Side-chain edits in a minibinder against a bacterial DinB-like protein

The binder covers a surface made of a loop near the target's N-terminus, a helical face bearing aromatic side chains, and an adjoining cluster of histidines. The target is a bacterial DinB-like domain-containing protein, and the binder has 75 residues in four helices.

Target sequence: MMDSLEHKKYPIGKFEYAGEITDQHIDQYIGTIKNFPTKLKDAIRNFSDDMLDTQYRMDGWTVRQLVSHLADSHMQSFSRFKLALTEDNPTIKPYDEAKWAELQDCRNEPVKASLMILDGLHCRWTHLLKTMTNKDFERTFFHPEHNKKIYLRDNVAFYAWHCRHHLAHIESLIKEKGWA

Starting binder sequence: MSLADMLENPDEAIKIVRRYDPAAGEEIRRKLERVRELVDRGASDTAIMMAFLDKLEKLREAARKIEAEEAEKRR

All structures and changes in binding described here are computed, not measured. Each mutant carries edits to the binder and is compared with the template, the best design up to that point.

Here is what A4G does to this binder: it raises predicted affinity. Alanine 4, in the first helix, has no lasting contact with the target, whereas glycine grazes target E20, I21, H25 and Y29. Removing the methyl group may let the helix settle closer. This mutant becomes the template.

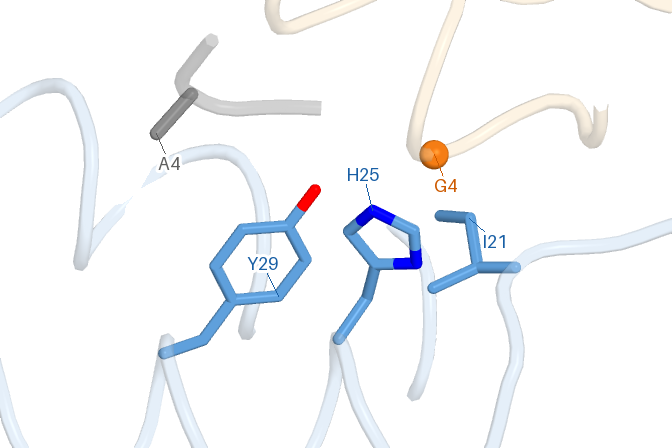
A4G near target I21, H25 and Y29, with the old binder overlaid on the new pose, the old side chain gray, the new residue orange and the target blue. Each close-up shows one of several predicted models, with close polar atoms joined by dashes; the discussion ignores those that don't recur across predictions.

In this model, D5Q/A63D appears to leave the binder worse at binding. Glutamine 5 gives up the aspartate's hydrogen bonds to target H25, while aspartate 63, in the fourth helix, trades a glancing contact with target A18 for packing against Y17. The binder also moves on the surface. Either edit could be responsible, and neither is kept.

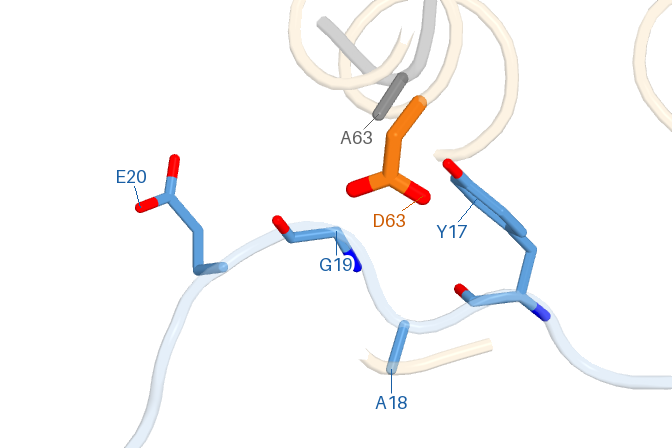
A63D beside target Y17, A18, G19 and E20.

With I16V in place, the binder is predicted to roughly match the template. Isoleucine 16, in the second helix, rests against target I12 and F15, and the shorter valine reaches only F15. The I12 contact seems dispensable, but the template keeps isoleucine.

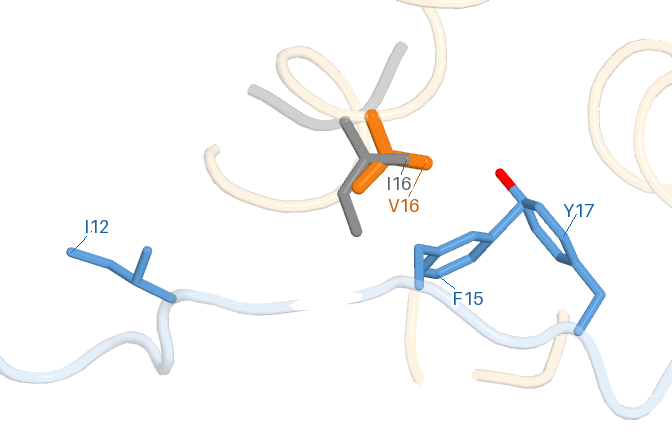
I16V with target I12, F15 and Y17.

M49Y leaves predicted affinity about where it was. Methionine 49, in the fourth helix, lies against target F158. Tyrosine does too, and also touches I150 and hydrogen-bonds to N155. Binder D45 loses its bond to target S73, however, so gains and losses may cancel. Methionine stays.

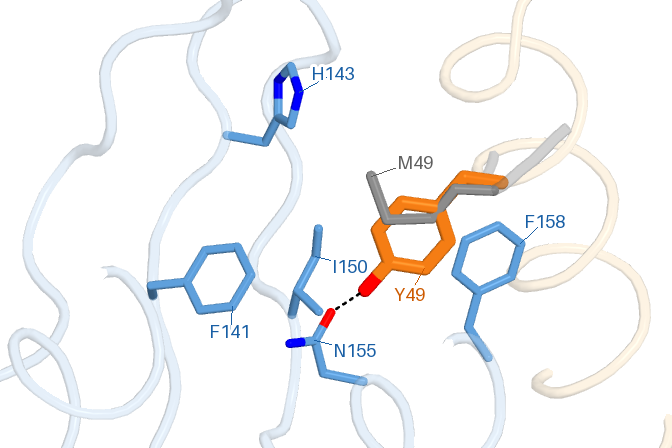
M49Y among target F141, H143, I150, N155 and F158.

In the model, G4A/T46V makes the binder far worse at binding. Alanine 4 brushes only target H25. Valine 46, in the fourth helix, keeps threonine's backbone hydrogen bond to target E97 but leans on H143 instead of H146, and the binder sits differently. Undoing the helpful glycine probably contributes, so the valine's share is unknown. Both edits are dropped.

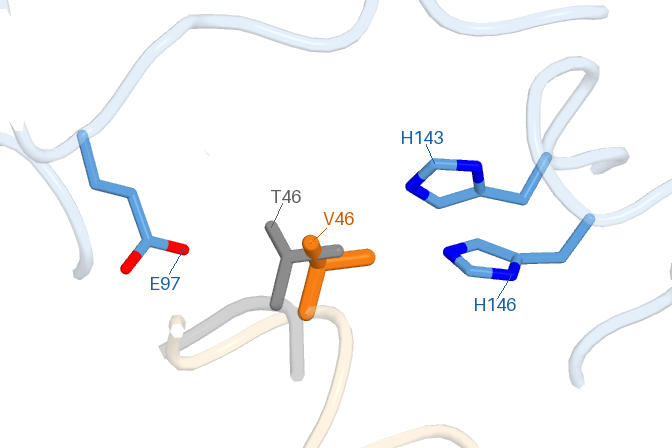
T46V near target E97, H143 and H146.

Carrying G25A/T46S, the binder is expected to outbind the template. Position 25, in the third helix, stays off the target, though alanine generally favors a helix more than glycine does. Threonine 46 packed against target H146, whereas serine hydrogen-bonds to both H143 and H146, perhaps because its hydroxyl is less hindered. The credit cannot be divided, and both edits enter the template.

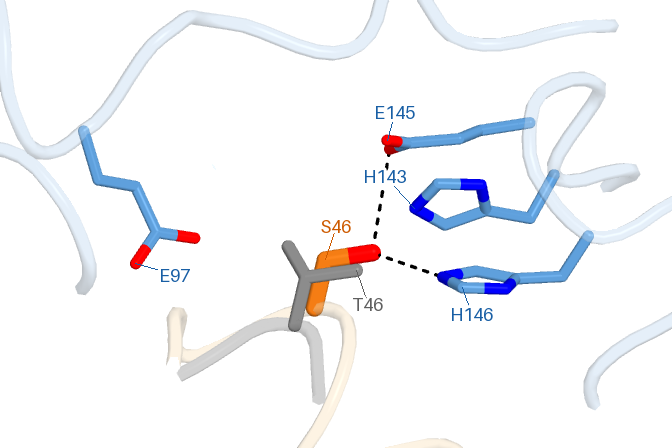
T46S with target E97, H143, E145 and H146.

The effect of I48L is a rise in predicted affinity. Both side chains extend from the fourth helix to target F158 and W161, and binder M49 now also meets target Y159. Leucine branches farther from the backbone, which may suit the helix and these aromatic rings better. It joins the template.

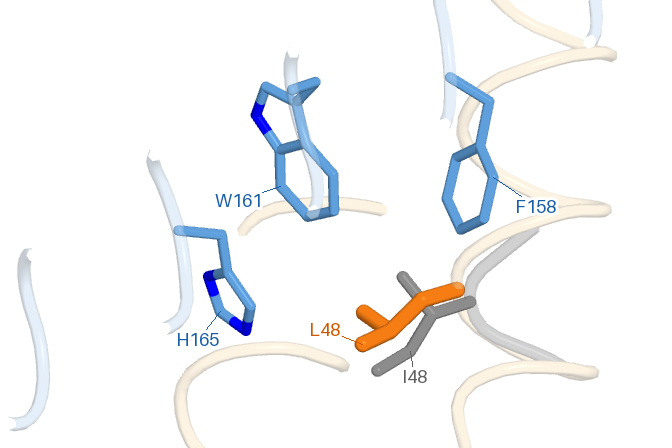
I48L against target F158, W161 and H165.

In this model, D45N leaves binding about the same. Aspartate 45, at the start of the fourth helix, hydrogen-bonds to target H69, S73 and H162 but lies near the like-charged E97. Asparagine keeps the H162 bond and exchanges those to H69 and S73 for one to Y159. Relief of repulsion may offset the losses. The template is unchanged.

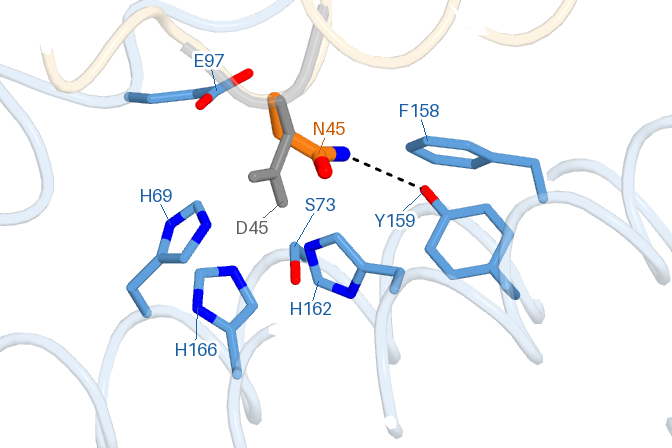
D45N among target H69, S73, E97, Y159 and H162.

With D45Q/M49D in place, the binder is predicted to underperform the template. Glutamine 45 retains the aspartate's hydrogen bonds and adds one to target Y159. Aspartate 49 bonds to target H146 but loses methionine's contact with Y159, while binder S46 loses a bond to H146. A charge beside target F158 may be costly, although the longer glutamine could also be at fault. Neither is retained.

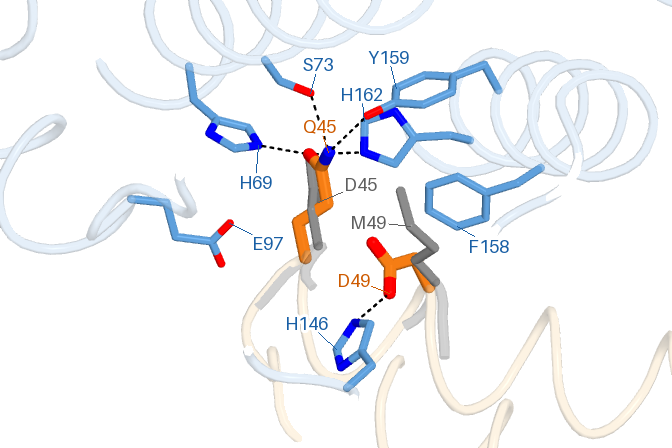
D45Q/M49D with target H69, S73, H146, F158, Y159 and H162.

Here is what R60N does: it sharply lowers predicted affinity. From the fourth helix, arginine 60 forms salt bridges with target E20 and D154. Asparagine, short and neutral, makes no persistent contact, and binder L3 and R64 lose contacts with the target's N-terminal loop. The arginine, which stays, apparently secures this acidic region.

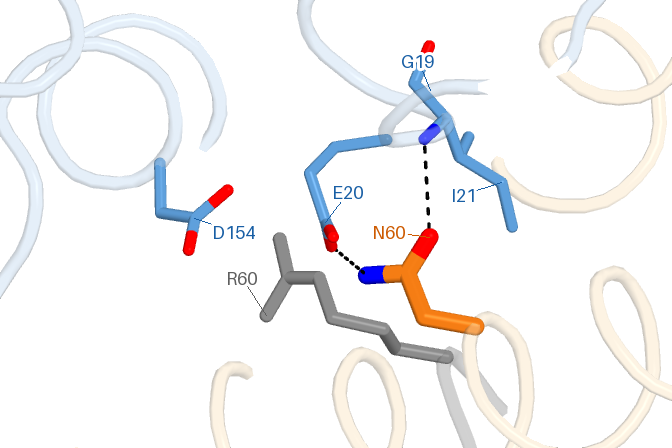
R60N near target G19, E20, I21 and D154.

In the model, M49F leaves the binder about as good at binding as before. Phenylalanine keeps the contact with target F158 and swaps Y159 for H146 and I150. As with tyrosine, binder D45 loses its bond to target S73. The site seems to accept a ring without rewarding it, and methionine remains.

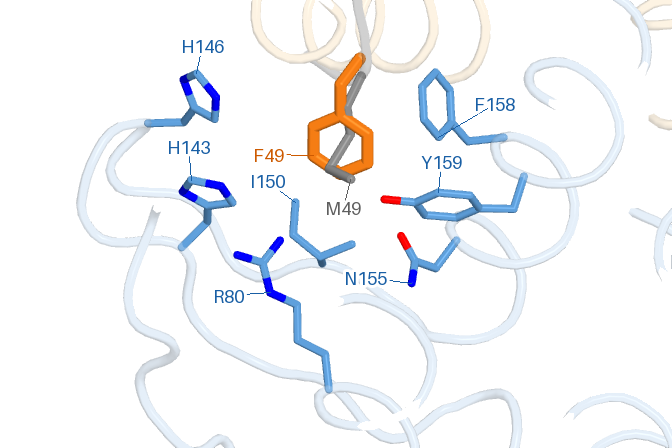
M49F with target H146, I150, F158 and Y159.

With D45S, the binder appears in the prediction to match the template. Serine preserves the hydrogen bonds to target H69 and H162, loses the one to S73, and brings no charge near E97. Together with asparagine, it suggests that a small polar group suffices. Aspartate is kept.

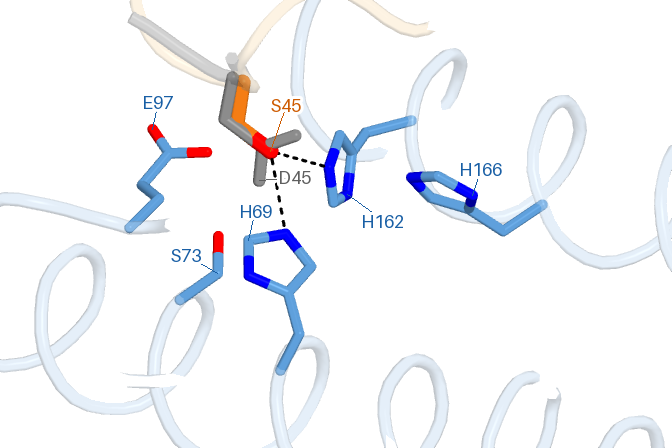
D45S among target H69, S73, E97, H162 and H166.

D45L lowers predicted affinity. Leucine presses against target H69, F158 and H162 and keeps the backbone bond to E97, but its side chain cannot hydrogen-bond. Covering the histidines without offering them a polar partner is the likely cost. The edit is discarded.

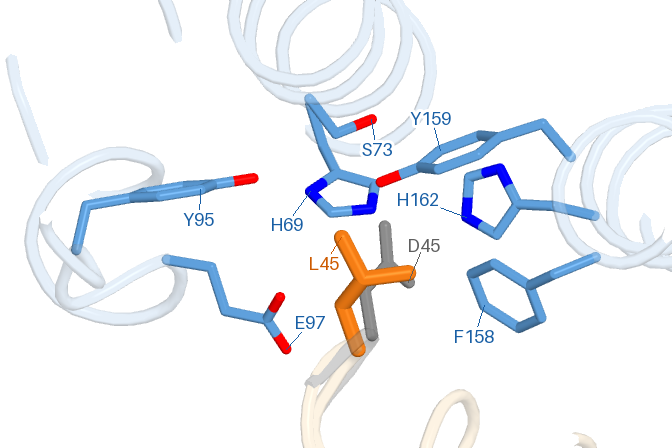
D45L beside target H69, S73, E97, F158 and H162.

In this model, D5L makes the binder much worse at binding. Aspartate 5 hydrogen-bonds to target H25, whereas leucine only skims H25 and Q28. The binder repositions, and its M1 and L3 lose backbone hydrogen bonds to target E16 and A18. The aspartate probably holds the N-terminus in register, and it stays.

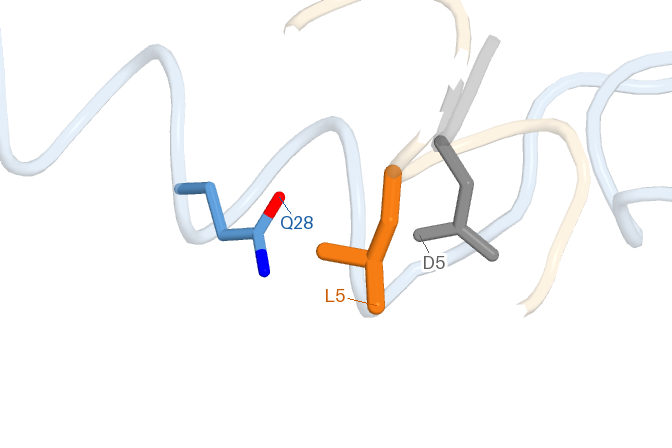
D5L near target Q28, with the old binder overlaid on the new pose.

With M1H/M50E in place, the binder is expected to fall short of the template. At the N-terminus, histidine rests against target Y17, and the backbone bond moves from target E16 to A18. Glutamate 50, in the fourth helix, touches target H146 as methionine did. The altered backbone pairing or the new charge could be the cause, and neither edit is adopted.

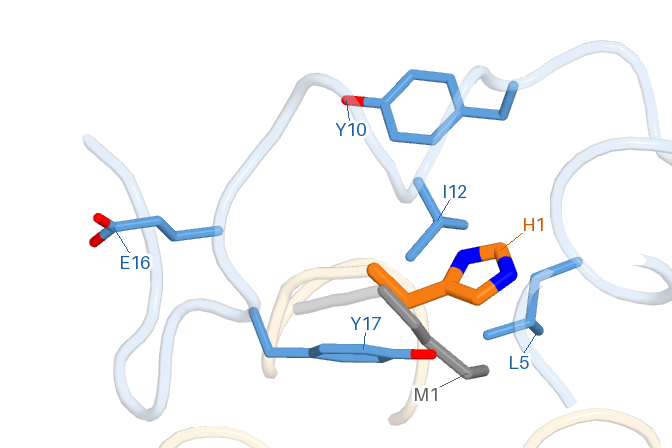
M1H with target L5, Y10, I12, E16 and Y17.

Here is what L3F/D5S does: it greatly lowers predicted affinity. Leucine 3, in the first helix, lies along target G19, E20 and I21, with its backbone bonded to A18. Phenylalanine retains only the I21 contact, and serine 5 loses the bond to target H25. Both edits appear to loosen the N-terminus, though their shares are unknown. The template stands.

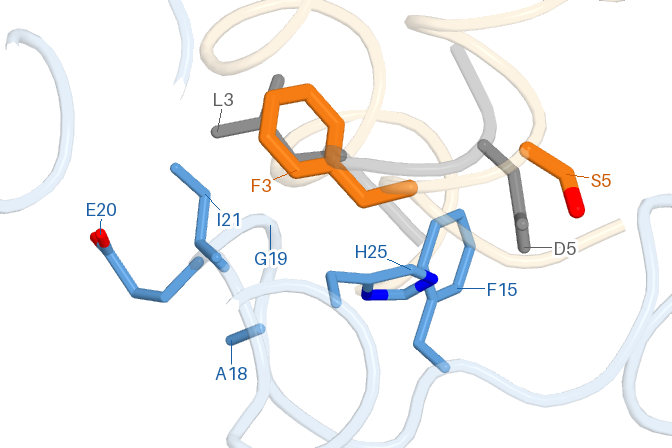
L3F/D5S beside target A18, G19, E20, I21 and H25.

In the model, M50T leaves binding essentially unchanged. Threonine replaces methionine's packing against target H146 with a hydrogen bond, and binder D54 gains a salt bridge to target K148. This position seems to tolerate either kind of contact, and the template keeps methionine.

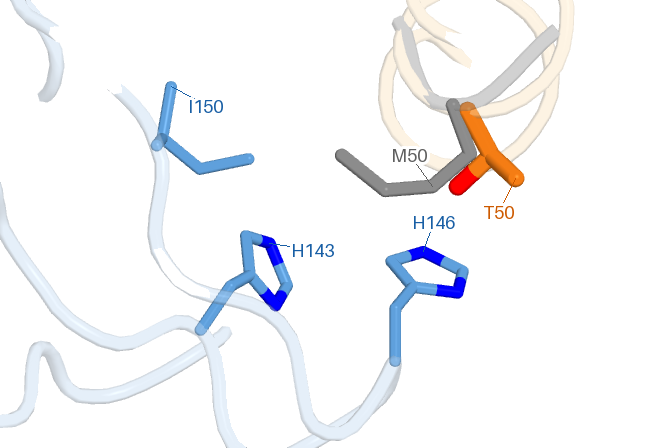
M50T near target H143, H146 and I150.

The best design overall carries A4G/G25A/T46S/I48L. It is predicted to bind far better than the starting binder, with a confidently modelled interface.

Final binder sequence: MSLGDMLENPDEAIKIVRRYDPAAAEEIRRKLERVRELVDRGASDSALMMAFLDKLEKLREAARKIEAEEAEKRR

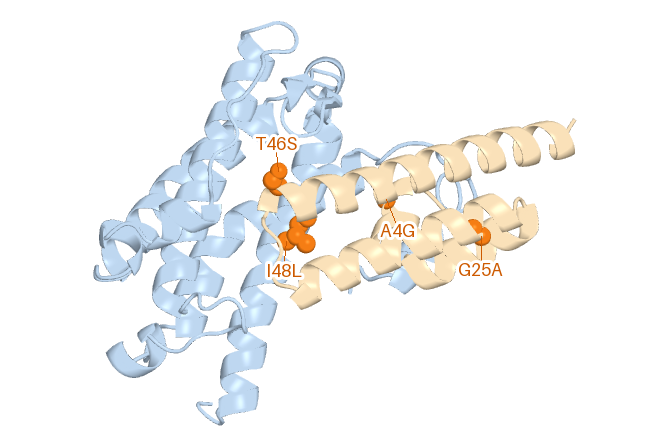
The final complex, with the target pale blue, the binder pale orange and the side chains that differ from the start as orange spheres.

The predictions favor a binder whose N-terminus follows the target's loop from E16 to I21, with leucine at 3, glycine at 4 and aspartate at 5 bonded to target H25. The fourth helix carries most of the remaining interface. It needs a long positive side chain at 60, like the arginine that bridges target E20 and D154, and does well with leucine at 48 against target F158 and W161. Methionine or an aromatic residue serves at 49.

Among the target's histidines, the predictions favor small polar groups: aspartate, asparagine or serine at binder position 45, and probably serine at 46, which was tested only alongside alanine at 25. Positions 16 and 50 allow some latitude. The clearest things to avoid are leucine at 5 or 45 and a short neutral residue at 60, and paired edits also cast doubt on acidic residues at 49 and 50 and a bulky ring at 3.